Target, a glutaredoxin-like protein from Streptomyces: MQGTLTMYSTTWCGYCRRLKSQLDREGISYVEINIEEDPQSAAFVEKANNGNQTVPTVLVVPPNGGENIVMTNPSLAQVKQALAI

Starting binder, a nanobody: QVQLQESGGGLVQAGGSLRLSCAASGSTGDIIWMGWYRQAPGKEREFVAAIIGSINTQYADSVKGRFTISRDNAKNTVYLQMNSLKPEDTAVYYCAVITLSSLTSEYWGQGTQVTVSS

The predicted pose of the binder on its target:
């Protein structure tokens, strides 16, 4: 039951820190990418957010493939639902 | 639009190694996620490994420590080095990518067969 969860963040983003803490507490695996250090990831976030670099933005690629889910500032529950857990 | 070409599959004895390649062509400038899925007969397709952006990787628990994903950014090619292969790794392996132009869907290869004999 493992797809990928990518969290796009910045180092001082409060909402990012909160979501990361919740994911860590639940033992949910993810990759964190700081968009200040990765221009391609910043472009992704801008595309997902109508030109804004809004973080946290997450990309969920489901464990069996299929439709990917992009969410801006999601709750832990929304992330878990997208991961089907 | 992106076209994917997998290669490197084949028959190998348990404990052996294979290296899969997936070359992306077409509109490849904006690939943000490259990865591998596999599907064994009678089972659901399952995630194997991905490289996100340039260097960040994630692996399924069943392959962690045995498989290594890597990417040649200049060639838009992703590799899956599979070591210590087991019969349960037998499957068709599919390459998949996500681009900035198509965030909600993946481009898929046609798959390459990996068969691990005991």
């Amino acid at each position: 039951m493992q797809g990928t969860l990518t969290m796009y963040s910045t180092t001082w983003c409060g909402y990012c820190r909160r979501l990361k803490s919740q994911l860590d507490r639940e033992g949910i695996s993810y990759v964190e990418i700081n968009i200040e250090e990765d221009p391609q990831s910043a472009a992704f976030v801008e595309k997902a957010n109508n030109g804004n670099q809004t973080v946290p933005t997450v990309l969920v690629v489901p464990p069996n493939g299929g439709e990917n889910i992009v969410m801006t500032n999601p709750s832990l529950a929304q992330v878990k639902q997208a991961l089907a857990i | 639009q992106v076209q994917l070409q997998e290669s490197g599959g084949g028959l190998v004895q348990a404990g052996g190694s294979l290296r899969l390649s997936c070359a992306a062509s077409g509109s490849t400038g904006d690939i943000i996620w490259m990865g591998w899925y596999r599907q064994a007969p009678g089972k659901e397709r399952e995630f194997v490994a991905a490289i996100i952006g340039s260097i960040n990787t994630q692996y399924a628990d069943s392959v962690k420590g045995r498989f290594t994903i890597s990417r040649d950014n200049a060639k838009n090619t992703v590799y899956l080095q599979m070591n210590s292969l087991k019969p349960e790794d037998t499957a068709v392996y599919y390459c998949a990518v996500i681009t900035l132009s198509s965030l909600t869907s993946e481009y898929w290869g046609q798959g390459t067969q990996v068969t691990v004999s005991s």

The site spans the target's strands around T4, V31 and V61, the helix bearing Q40 and F44, and the loop from P62 to N68. Each chain is numbered sequentially, without an antibody scheme. All structures and outcomes here are model predictions, unverified by experiment. Each trial makes replacements in the parent sequence, the best binder so far.

## Trial 1

Q: Binder W33 (CDR1) hydrogen-bonds to target T4 and packs against T4 and V61; binder Q58 (CDR2) rests on target T4 and V31. Is W33E+Q58D beneficial, detrimental or neutral?

A: Strongly detrimental, the model predicts, and the parent stays. No reliable binding arrangement emerges. Acidic side chains probably suit these largely nonpolar contacts poorly.

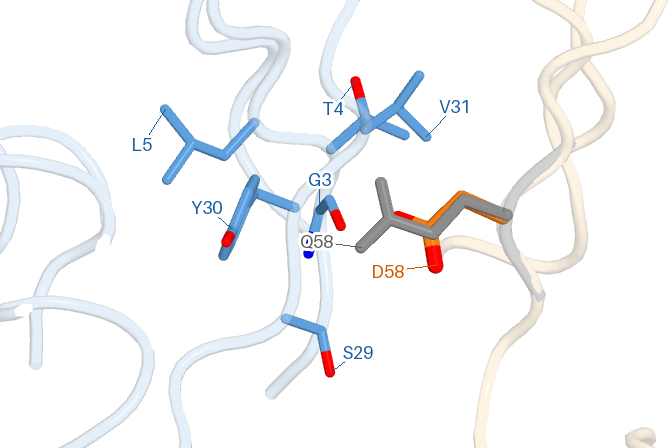
Q58D overlaid on the parent's pose near target T4 and V31, with the old side chain gray, the new orange and target residues blue. Throughout, dashed lines are the polar contacts of just the one model drawn; the text goes by what most predictions agree on, which may be fewer bonds.

## Trial 2

Q: Binder W33 covers target T4 and V61, and binder E106 (CDR3) hydrogen-bonds to target G66's backbone. Does W33I+E106Q enhance binding?

A: No, predicted binding is essentially unaltered, so the parent stays. Both new side chains only graze the target, and two framework hydrogen bonds disappear. The contacts do not explain this tolerance.

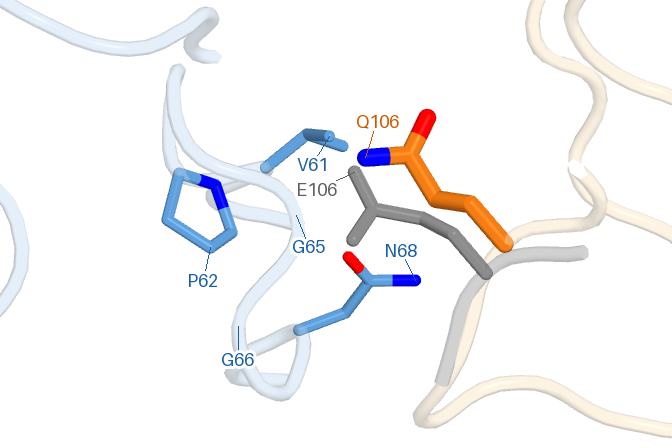
E106Q near target V61, G65, G66 and N68.

## Trial 3

Q: Binder D30 (CDR1) brushes target Q40, while binder T104 (CDR3) shares a backbone hydrogen bond with target N68. Could D30Q+T104V boost affinity?

A: No, predicted affinity stays level, and neither replacement is kept. Binder Q30 settles against target Q40, and binder V104 retains the backbone bond, which needs no hydroxyl. Binder L103 loses its bond to target N68, perhaps offsetting any gain.

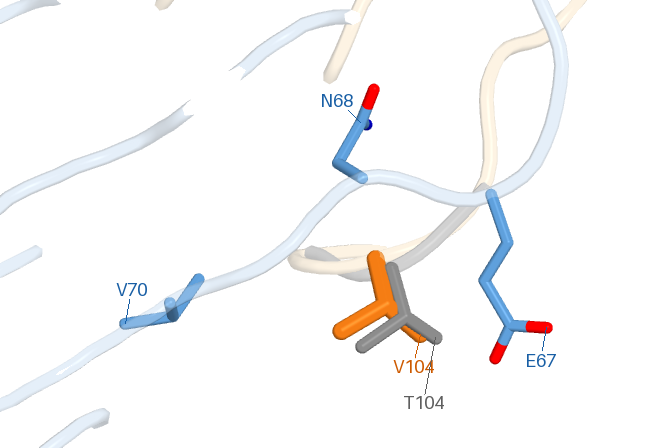
T104V beside target E67, N68 and V70.

## Trial 4

Q: In CDR3, binder S101 grazes target K47 and binder T104 bonds to target N68's backbone. Does S101Y+T104L make a better binder?

A: No, it is predicted to be little different, and the parent stands. Binder Y101 finds no lasting partner. Binder L104 packs against target F44, L59, N68 and V70, apparently trading the backbone bond for hydrophobic contact.

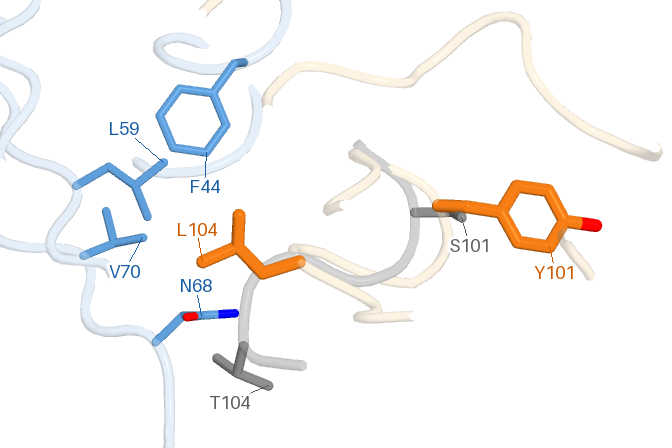
T104L and S101Y with target F44, L59, N68 and V70, the parent overlaid on the new pose.

## Trial 5

Q: Binder L103 (CDR3) lies against target F44 and A48, and both it and binder T104 hydrogen-bond to target N68 through their backbones. Which label fits L103R+T104S: beneficial, detrimental or neutral?

A: Neutral, by prediction; the parent remains. Both new residues make only glancing contact around target N68. Why losing the packing and bonds costs so little is unclear.

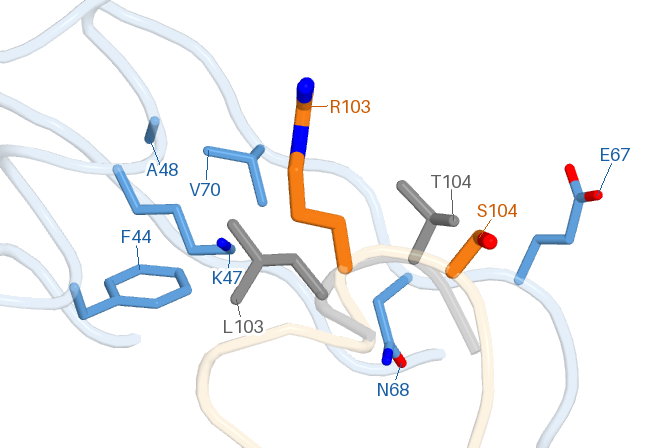
L103R and T104S near target F44, A48, N68 and V70.

## Trial 6

Q: In CDR2, binder S54 has no steady partner, and binder N56 packs against target V31 and I33. Does S54I+N56G enhance binding?

A: Yes, it enhances predicted binding and becomes the parent. Binder I54 leans on target D38 and bonds to it through its backbone, while binder G56 skims target V31 and I33. Glycine's flexibility may help the loop reach this new partner, though neither replacement is tested alone.

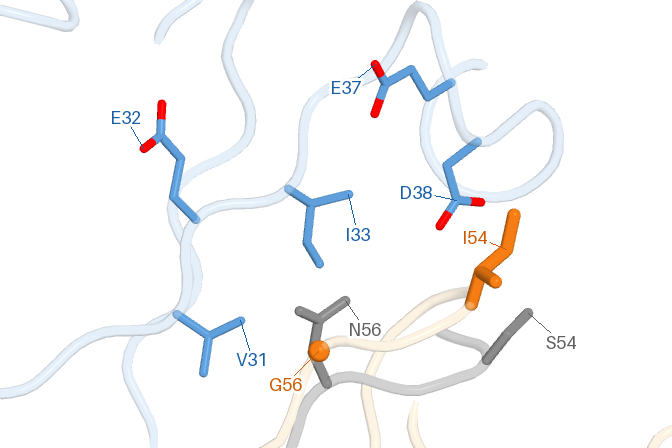
N56G and S54I near target V31, I33 and D38.

## Trial 7

Q: Binder I52 (CDR2) sits on target V31 and I33. Binder L100 (CDR3) sits on target A43 and F44, with a backbone bond to K47. Could I52W+L100Y boost affinity?

A: No, predicted affinity falls sharply, and both are dropped. The model cannot place this binder with confidence. One or both aromatic rings may be too bulky for spaces that aliphatic side chains already fill.

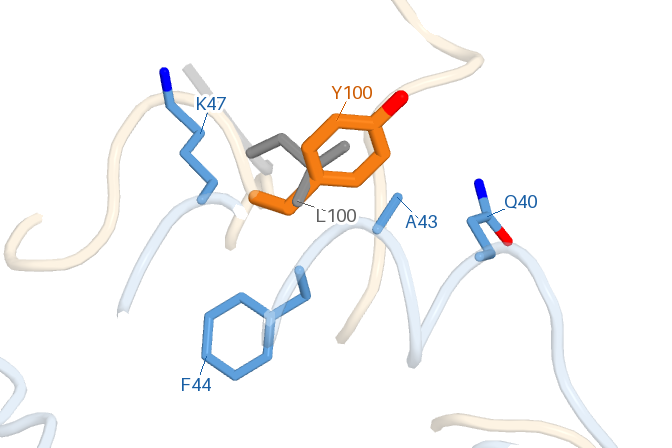
L100Y beside target Q40, A43, F44 and K47.

## Trial 8

Q: Binder G29 (CDR1) makes a backbone hydrogen bond to target Q40, and binder T57 (CDR2) brushes target V31. Does G29S+T57M make a better binder?

A: No, the prediction is about the same, so the parent stays. Serine keeps the backbone bond and methionine remains peripheral, suggesting neither side chain adds much.

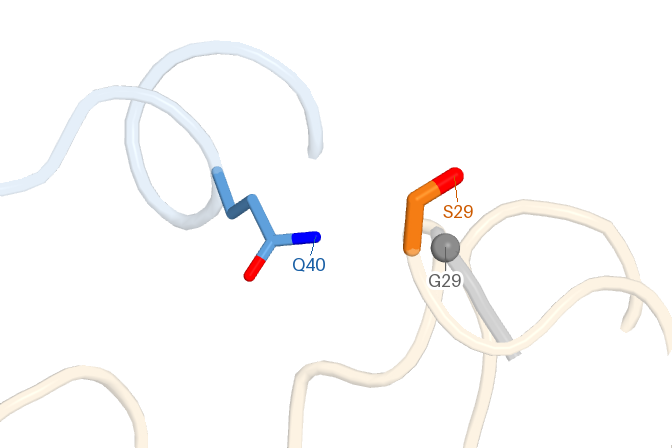
G29S beside target Q40.

## Trial 9

Q: Binder T57 grazes target V31, while binder E106 rests on target G65 and bonds to G66's backbone. Is T57I+E106Q beneficial, detrimental or neutral?

A: Strongly beneficial in the prediction, giving a new parent. Binder Q106 keeps the bond and adds one to target N68, plausibly because an amide both donates and accepts hydrogen bonds. Binder I57 still only grazes target V31, though binder W33, I52 and L103 gain packing. E106Q brought no gain alongside W33I, so context or its partner replacement probably matters.

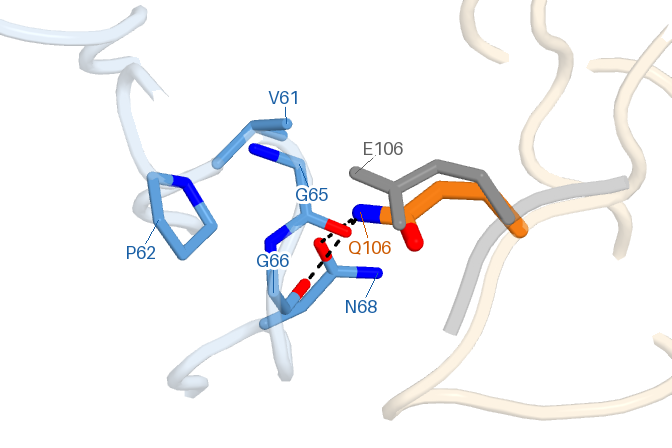
E106Q near target G65, G66 and N68.

## Trial 10

Q: Binder D30 skims target Q40. Binder L103 packs against target F44, K47 and A48, with a backbone bond to N68. Does D30S+L103I enhance binding?

A: No, modelled binding holds steady, and the parent is retained. Binder S30 stays marginal, and binder I103 exchanges target K47 for V70 while keeping the other contacts. The two hydrophobic isomers appear interchangeable here.

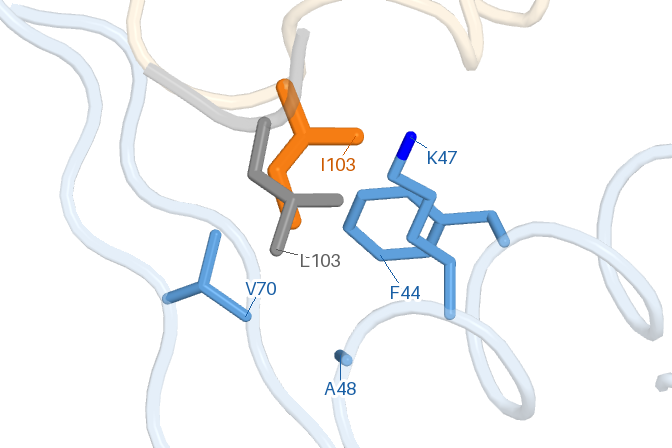
L103I among target F44, K47, A48 and V70.

## Trial 11

Q: Binder S101 brushes target K47; binder T104 rests on target E67 and bonds to N68's backbone. Could S101W+T104L boost affinity?

A: No, it reduces predicted affinity and is discarded. Binder W101 packs against target K47, and binder L104 preserves threonine's contacts. However, binder L100 loses its bond to target K47, and binder Q58 loses hold of target L5 and V31. The added bulk may shift the binder.

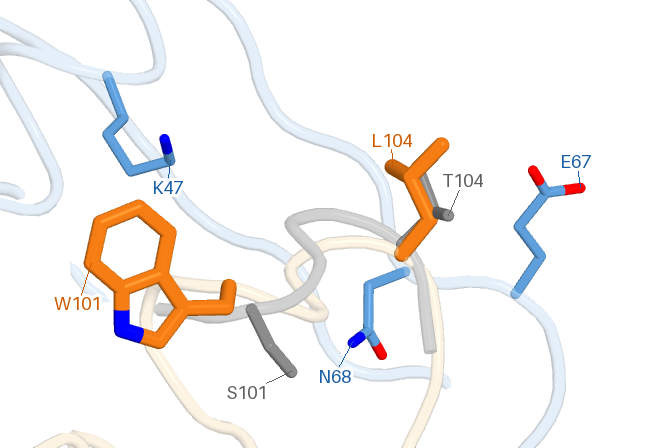
T104L and S101W near target K47, E67 and N68.

## Trial 12

Q: Binder I32 (CDR1) packs against target Q40 and F44, and binder I98 (CDR3) against target V61. Binder G56 skims target V31 and I33, and binder Q106 bonds to target G66 and N68. Does I32S+G56W+I98M+Q106S make a better binder?

A: No, a far worse one is predicted, and the parent stays. No dependable complex forms in the model. Lost hydrophobic packing, crowding by tryptophan or lost hydrogen bonds could each contribute.

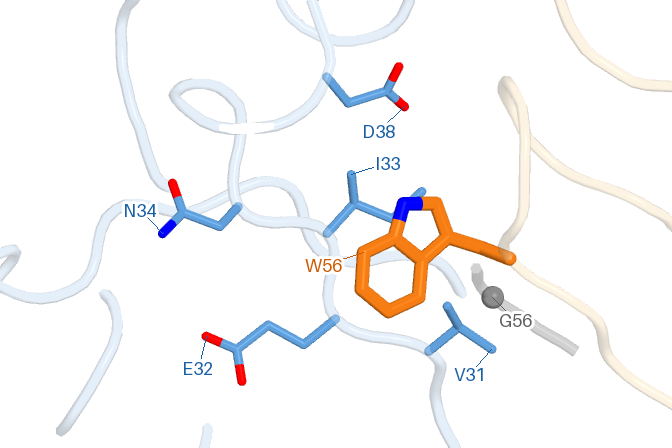
G56W near target V31, I33 and D38.

## Trial 13

Q: Binder D30 grazes target Q40. Binder Q58 lies on target T4 and V31 and bonds to L5's backbone. Which label fits D30S+Q58K: beneficial, detrimental or neutral?

A: Beneficial, as computed, and it becomes the parent. Binder S30 remains peripheral, while binder K58 packs against target T4 and hydrogen-bonds to target S29. Lysine's long stem and donor tip may suit this strand surface, though its effect is not isolated.

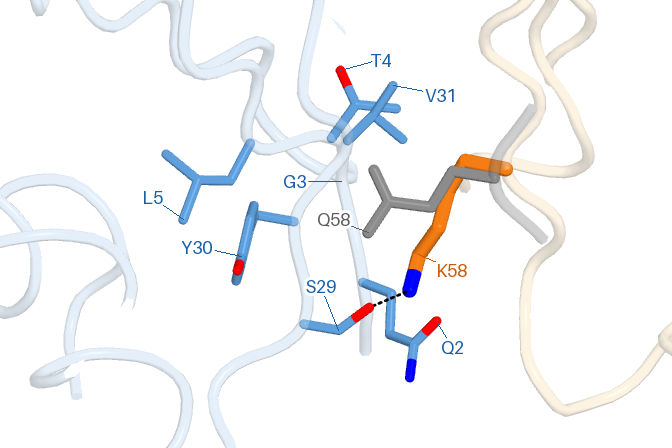
Q58K near target T4, L5, S29 and V31.

## Trial 14

Q: Binder G29 now just brushes target Q40, and binder L103 rests on target F44, K47 and A48. Does G29S+L103I enhance binding?

A: No, predicted binding is much the same; neither is kept. Binder S29 gains a backbone bond to target Q40 and binder I103 also reaches target V70. Binder T104 leaves target E67, perhaps balancing these additions.

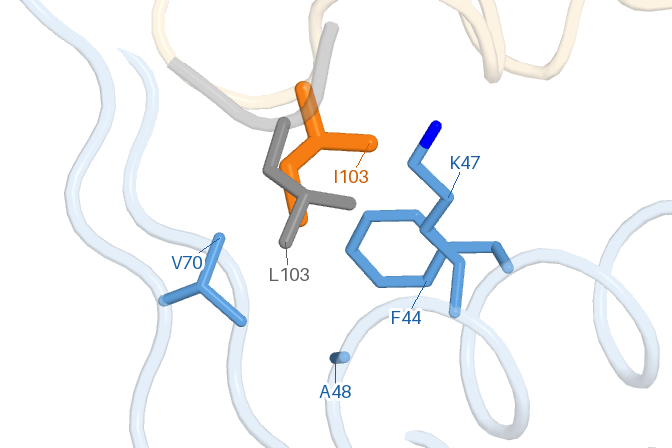
L103I beside target F44, K47, A48 and V70.

## Trial 15

Q: Binder G29 grazes target Q40, and binder I54 packs and bonds with target D38. Binder S102 (CDR3) has no steady partner, and binder Q106 bonds to target G66 and N68. Could G29S+I54G+S102R+Q106N boost affinity?

A: Yes, it boosts predicted affinity, and all four carry forward. Binder G54 keeps the backbone bond to target D38, and binder N106 keeps the bond to target N68. Binder S29 and R102 make no lasting contact. Binder I55 now packs against target I33 and D38, possibly because glycine lets CDR2 settle, but credit cannot be assigned.

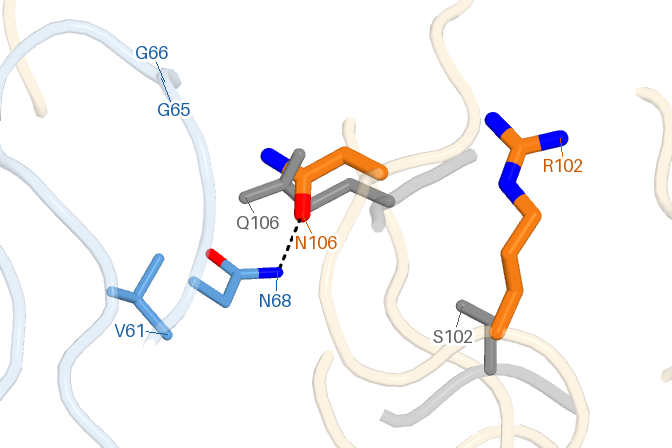
Q106N and S102R, with target V61, G65, G66 and N68.

## Trial 16

Q: Binder G54 bonds to target D38 and binder T104 to target N68, both through their backbones. Does G54I+T104G make a better binder?

A: No, it is predicted to be comparable, and the parent stays. Both residues keep a backbone bond. Binder I54 packs against target D38 as binder I55 withdraws from target I33 and D38, apparently an even exchange.

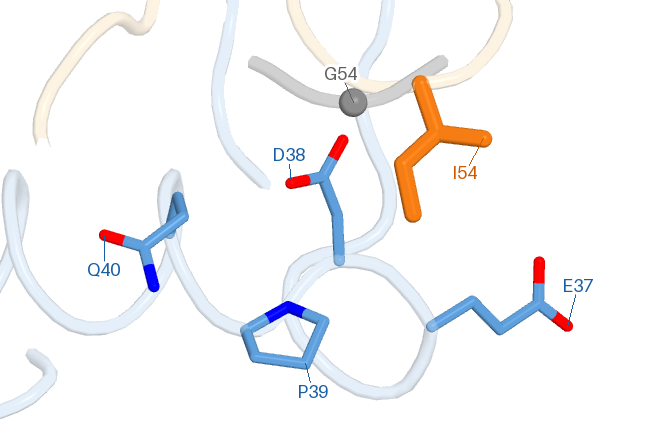
G54I near target E37, D38, P39 and Q40.

## Trial 17

Q: Binder G53 (CDR2) skims target D38, Q40 and S41, and binder G54 bonds to target D38. Is G53K+G54I beneficial, detrimental or neutral?

A: Strongly detrimental, by prediction, so it is dropped. Binder K53 forms a salt bridge with target D38, bonds to Q40 and packs against I33. Yet binder I54 loses steady contact, and binder I52 and I55 leave target I33. Since I54 is tolerated in other variants, lysine displacing the loop is the likelier cause.

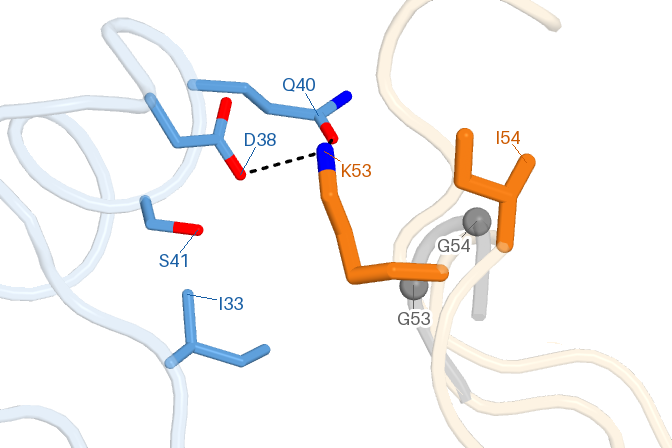
G53K and G54I with target I33, D38, Q40 and S41, the parent overlaid on the new pose.

## What the target wants

The best design overall, from trial 15: QVQLQESGGGLVQAGGSLRLSCAASGSTSSIIWMGWYRQAPGKEREFVAAIIGGIGIKYADSVKGRFTISRDNAKNTVYLQMNSLKPEDTAVYYCAVITLSRLTSNYWGQGTQVTVSS

It differs from the start by G29S+D30S+S54G+N56G+T57I+Q58K+S102R+E106N and is predicted to bind far better, with a confidently modelled interface.

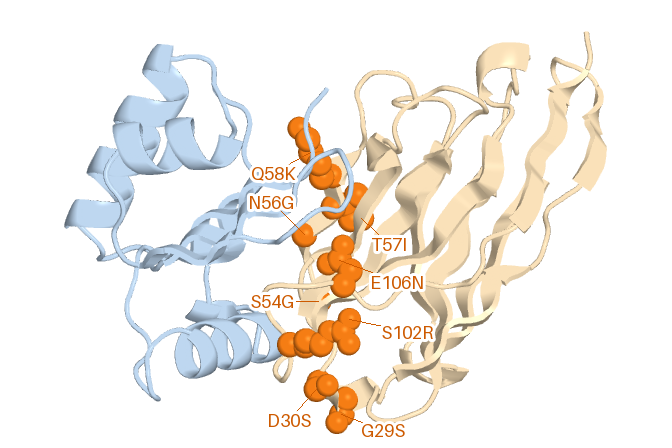
The final complex, with the target pale blue, the binder pale orange and changed side chains as orange spheres.

The predictions favor aliphatic side chains on the target's nonpolar patches. Binder I52 and I55 cover the region around target I33, binder I32, L100 and L103 surround target F44, and binder I98 joins W33 on target V61. Binder framework residues Y37, R45, F47 and W108 hold the target's P62 to G65 stretch.

Among polar contacts, the predictions favor an amide at binder 106 facing target N68 and lysine at binder 58 reaching target S29. Binder 54 and 104 bond through their backbones and accept varied side chains, while glycines at binder 53 and 56 seem to leave CDR2 room to fit.

They disfavor acids at binder 33 and 58 together, aromatics at 52 and 100 together, and bulk at 53 or 56, although each is tested only in combination. Even a new salt bridge can accompany much weaker predicted binding when neighboring packing is lost.